The binder covers a mostly strand-built surface of an F5/8 type C domain-containing protein from Nematostella vectensis, where exposed backbone runs alongside aromatic and aliphatic side chains. Nothing here has been tested at the bench: structures and effects on binding are all computed.

Target sequence: MPAYNARLNNDKAWAAGNRQNQFLQVDFGRQAAVVKIATQGHPKWALQQWVRSYTLSSSEDGQVWRDHVAASGETVFQGNTNPNGIVTNTVSPPLEGRYVRINTKKFSNFIAMRIELYGCFTVQ

Starting sequence of the 63-residue minibinder: QSKKRQPITLEIPEPAKGETKYKVTFPDGSERIITLKANASDSPRQTLVARDANGNELPVEKL

The predicted pose of the binder on its target:
Amino acid sequence: MPAYNARLNNDKAWAAGNRQNQFLQVDFGRQAAVVKIATQGHPKWALQQWVRSYTLSSSEDGQVWRDHVAASGETVFQGNTNPNGIVTNTVSPPLEGRYVRINTKKFSNFIAMRIELYGCFTVQ
Amino acid sequence: QSKKRQPITLEIPEPAKGETKYKVTFPDGSERIITLKANASDSPRQTLVARDANGNELPVEKL
């Protein structure tokens, strides 16, 4: 998954509307499996904004949500520790659903992140 | 049969507040509506970028 991650080193980031219960939701339009996620903080170094941890959840209908749980039992992914470092997390087992959410938890200064999702459509 | 997994990378733009819909044409010719939903403080100037396994951009139309 090499050079085409260049978007993460660009000048665009999600900056949430506030600091409480913020998530980014993606509706894939059909069943999908998220297998990897890569994140960066806000590209504007002076802001010193990044998400330090997050959880993932999925849904089939956009209403009933299940948290991703790793084989270890862990639900929290460790995110960024600085503005520009890329942190990649393997999602195992894959997070399956039509809808997924990246649910921010801990952050530095404000909730801002650059995000790439790696998804696969499930075999029948 | 065996052509069941299509690896797609989504580079998430700065999302608009609320919902934004994009029509993405996958390598097999199929089309899907991908919807981003977020609370955001800024308005985006970019669109969703989707790439196939080789890093090539897929057609995306903001709806």

At the start, the binder's first strand pairs with the target's backbone at I115, L117 and G119, and its third strand pairs at Q25 and D27. The loop after the third strand reaches the target's W14, A15 and Q22.

Round 1 combines P13K and R32V, and the model reports improved binding. Binder P13 has no steady contact, whereas lysine touches target N10 and forms backbone hydrogen bonds with target A13 and W14, plausibly helped by the amide hydrogen that proline lacks. V32 still rests on target R30, without the like charge, and adds target F121. Either mutation could be responsible, and both carry forward.

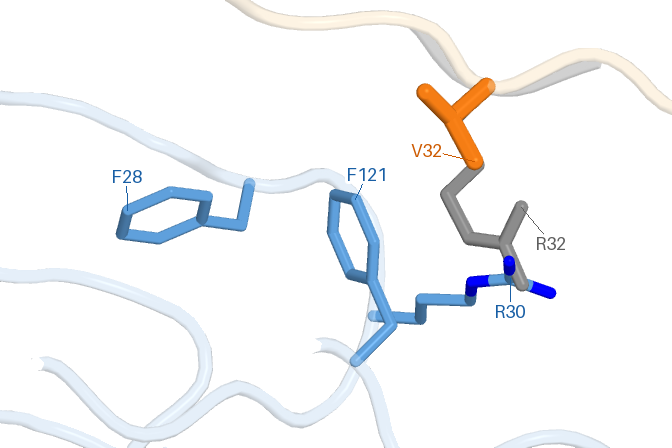
R32V beside target F28, R30 and F121, with the old side chain gray, the new one orange and target residues blue. Dashes in these pictures mark polar contacts in a single prediction; some don't hold up in repeat predictions, and the text doesn't count them.

In round 2, T9N with T35L is predicted to lower binding sharply. Binder T9 lies against target E116 and Y118, and T35 pairs with target D27, but the variant cannot be placed reliably. Losing two β-branched residues may weaken the pairing strands. The pair is dropped.

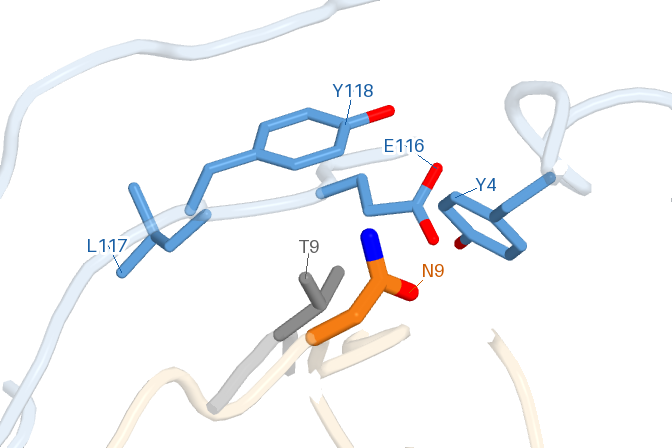
T9N overlaid on the earlier pose, near target Y4, E116, L117 and Y118.

For round 3's R5Y and S41E, computed affinity stays about level. Both are loop positions: tyrosine touches target C120 as arginine does, and E41 keeps the backbone bond to target A15 while losing serine's additional hydrogen bond. Neither is kept.

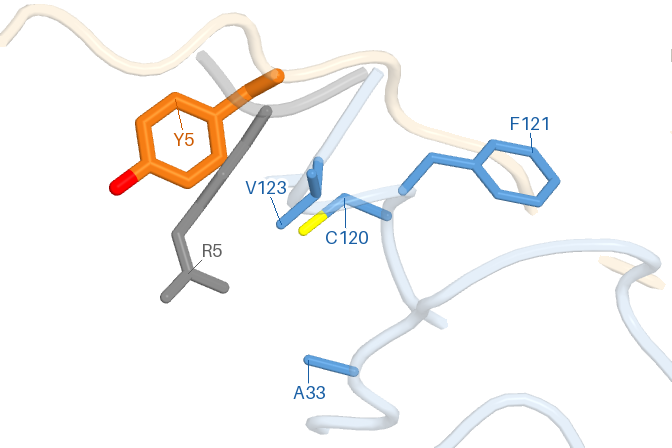
R5Y with target A33, C120, F121 and V123.

If round 4's P7Q, P15I and V32R are introduced, the target is expected to find the binder a tighter partner. Binder position 7 only grazes the target either way, I15 takes over proline's contacts with target W14 and L24, and R32 brings back the like charge near target R30. Binder N39 trades bonds with target W14 and G17 for bonds with target F23. Removing prolines may let the backbone settle, though no mutation is isolated. All three carry forward.

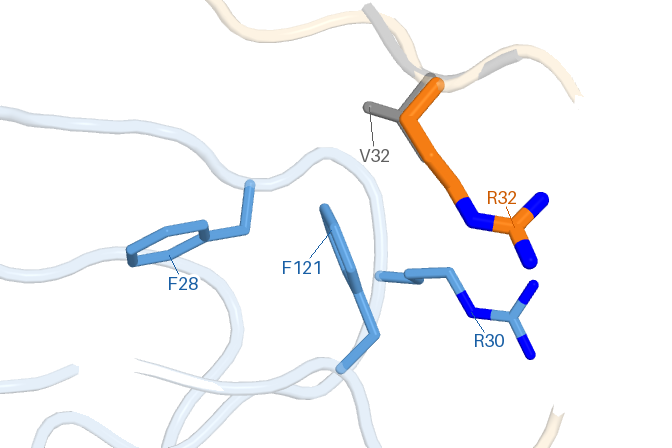
V32R with target F28, R30 and F121.

Round 5's A40L with R51N is predicted to leave the binder far less able to bind. L40 loses alanine's backbone bond to target W14, and binder D42 loses its bond to target A15, suggesting a crowded loop. On the fourth strand, N51 gives up arginine's contact with target R7. Both are discarded.

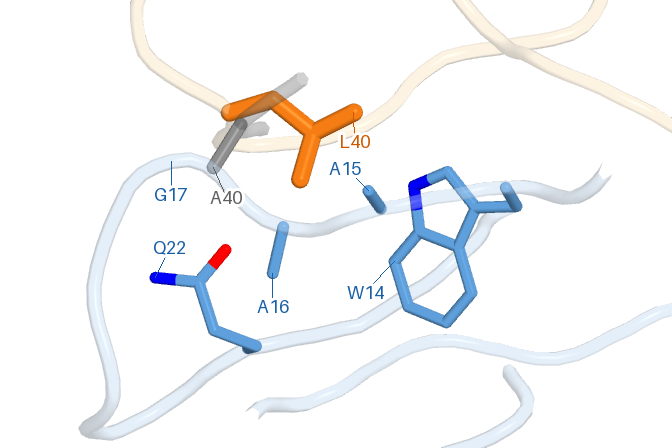
A40L among target W14, A15, A16, G17 and Q22.

Under round 6's L10P and D42S, the modelled interaction is strongly disfavoured. Binder L10 lies on target F28 and pairs with target L117. Proline, which cannot donate a backbone hydrogen bond, does neither, and the binder shifts. S42 also loses aspartate's contacts with target A15 and F110. Neither is retained.

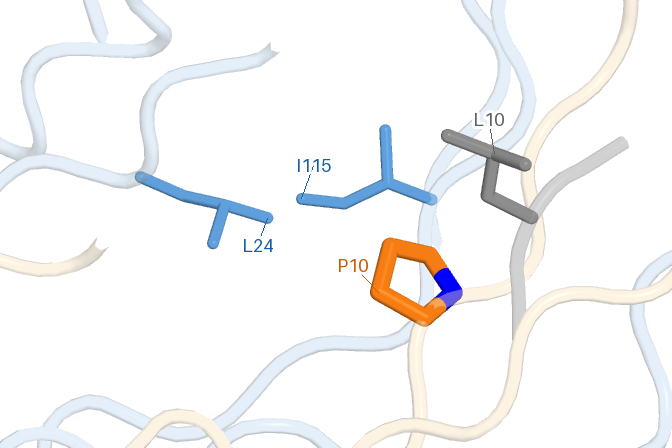
L10P near target L24 and I115, with the old binder overlaid on the new pose.

Round 7 brings K4W and S41I, for which the model gives greatly impaired binding. Both loop positions only skim the target before and after. However, binder A40 and D42 lose their backbone bonds to target W14 and A15, so a branched neighbour may distort that loop. The best design so far stands.

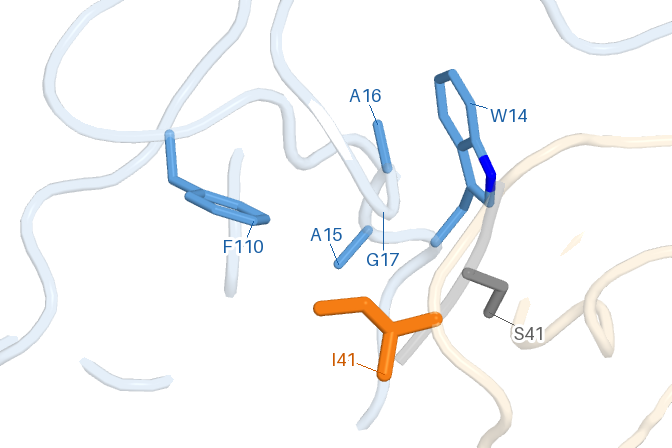
S41I with target W14, A15, A16, G17 and F110.

In round 8, L10M with R51A lowers predicted binding steeply. M10 keeps leucine's contacts with target F28 and L117, while A51 hardly reaches target R7. Both replacements of binder R51 accompany large losses, hinting that it matters despite facing a like charge, but the contacts do not settle the cause. The pair is set aside.

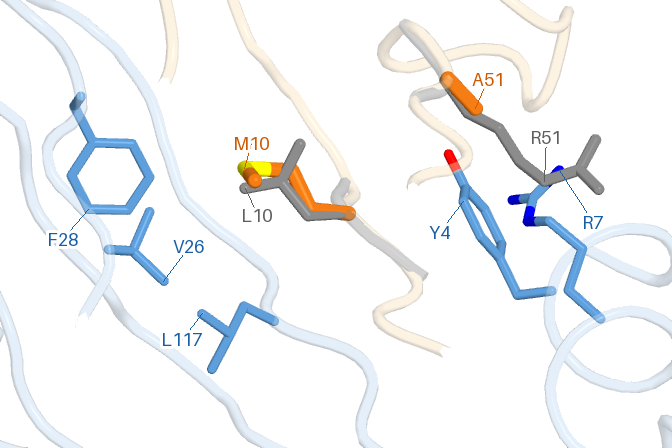
L10M and R51A with target Y4, R7, V26, F28 and L117.

For round 9's R5S and I34E, expected affinity falls a long way, and no dependable pose emerges. Binder R5 and I34 touch the target only lightly beforehand, but I34 sits by target V26, D27 and F121. Glutamate there would probably face both a greasy patch and another acid. Neither mutation stays.

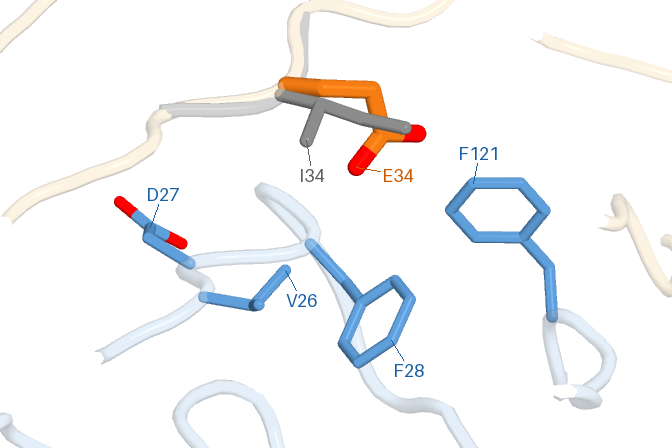
I34E overlaid on the earlier pose, near target V26, D27, F28 and F121.

With round 10's K13R and L36F, the target is predicted to find an essentially unchanged partner. R13 keeps the backbone bond to target W14 and adds contact with target K12, while F36 rests on target V26 as leucine does. These swaps preserve chemical character, and neither is adopted.

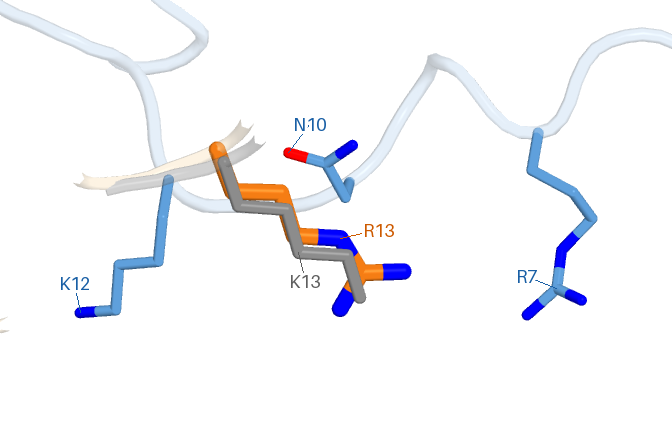
K13R with target R7, N10 and K12.

Round 11's K4L with N39S is computed to leave the binder better able to bind. Binder K4 grazes target V123, and leucine makes no lasting contact. S39 keeps the hydrogen bonds to target Q22 and F23 but gives up the one to N21, while binder I34 regains target F28. The smaller polar residue may seat the loop better, though K4L could contribute. Both carry forward.

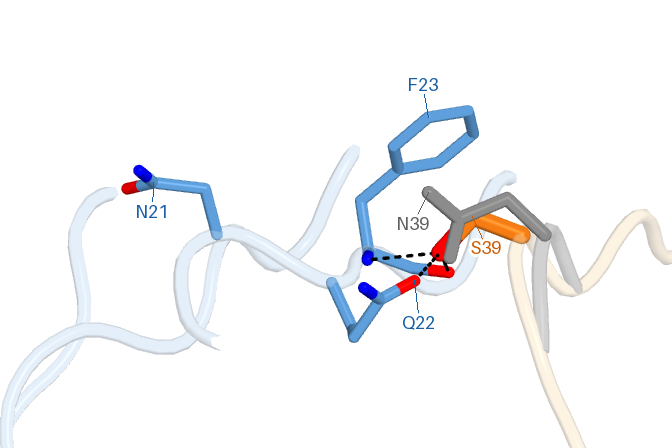
N39S with target N21, Q22 and F23.

Under round 12's K13Q, E14D and S39G, the predicted interaction is heavily disfavoured. Q13 loses the backbone bond to target W14, the shorter D14 scarcely reaches target K12, and G39 loses serine's hydrogen bonds to target Q22 and F23. Two neighbouring anchors appear to loosen together, and none of the mutations is kept.

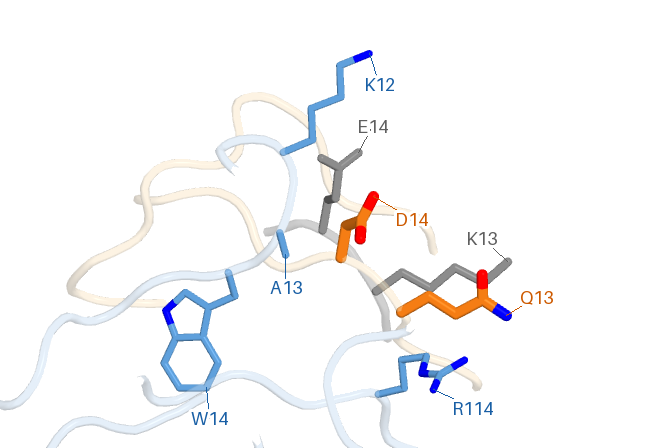
K13Q and E14D with target K12, A13, W14 and R114.

For round 13's L36A and A40K, the model returns impaired binding. A36 loses leucine's contact with target V26, presumably being too short. K40 still touches target Q22 but loses A16 and the backbone bond to W14, as though the loop had little room to spare. Both are dropped.

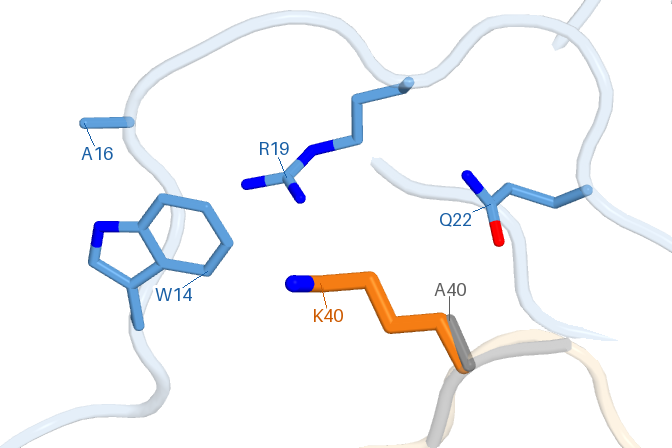
A40K with target W14, A16, R19 and Q22.

In round 14, E14K with S39D is expected to lower binding greatly. K14 no longer contacts target K12, which is consistent with repulsion between lysines. D39 keeps its bonds to the backbone of target F23 but loses the hydrogen bond to target Q22. The best design so far is unchanged.

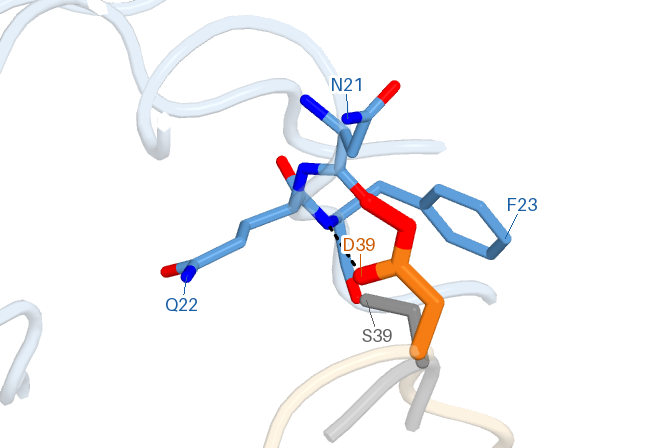
S39D with target N21, Q22 and F23.

For round 15's I12Q and I15N, modelled affinity falls far below that of the best design so far. Both isoleucines lie on target L24, and I15 also covers target W14. Their polar replacements give up that packing, pairing with target I115, G119 and F121 is lost, and the binder moves. This patch seems to need nonpolar cover, and the isoleucines stay.

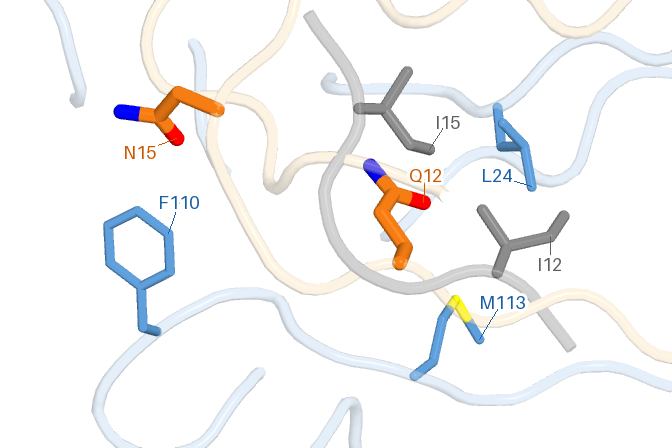
I12Q and I15N near target L24, F110 and M113, with the old binder overlaid on the new pose.

If round 16's A40L and S41N are introduced, the target is predicted to find a much looser partner. L40 bonds through its backbone to target Q22 instead of W14, and N41 loses even serine's light touch. The binder shifts and its K13 lets go of target W14, again suggesting that bulk at position 40 disturbs the loop. Neither is kept.

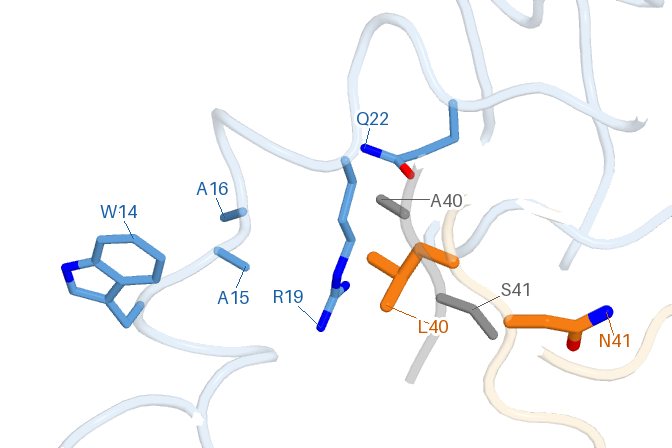
A40L and S41N with target W14, A15, A16, R19 and Q22.

The best design overall comes from round 11 and carries K4L, P7Q, P13K, P15I and N39S. It is predicted to bind far better than the start, with a confidently modelled interface.

Final sequence: QSKLRQQITLEIKEIAKGETKYKVTFPDGSERIITLKASASDSPRQTLVARDANGNELPVEKL

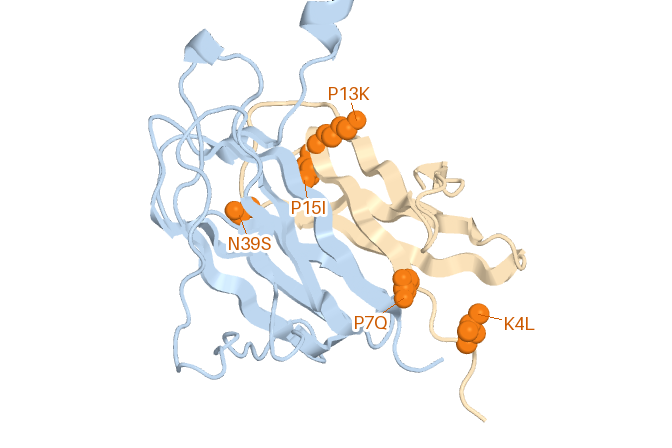
The final complex, with the target pale blue, the binder pale orange and side chains that differ from the start as orange spheres.

The predictions favour a binder that pairs its backbone with both exposed edges of the target, through binder positions 6, 8, 10, 12 and 13 on one side and 35, 37 and 39 on the other. They favour nonpolar side chains between them: binder I8, F26 and I34 on target F121, L10 on F28, I12 and I15 on L24, and leucine or phenylalanine at 36 on V26. In the binder's loop, they favour a small polar residue at 39, alanine at 40 and D42 beside target A15. Binder T9, T35, E14, R51 and a basic residue at 13 look worth keeping, while the preference at 32 is unresolved.

The predictions argue against proline within the paired stretch, polar or charged residues on the nonpolar patch, lysine at binder position 14, and bulk at 40. Because every round changes several residues at once, each single-position preference remains an inference.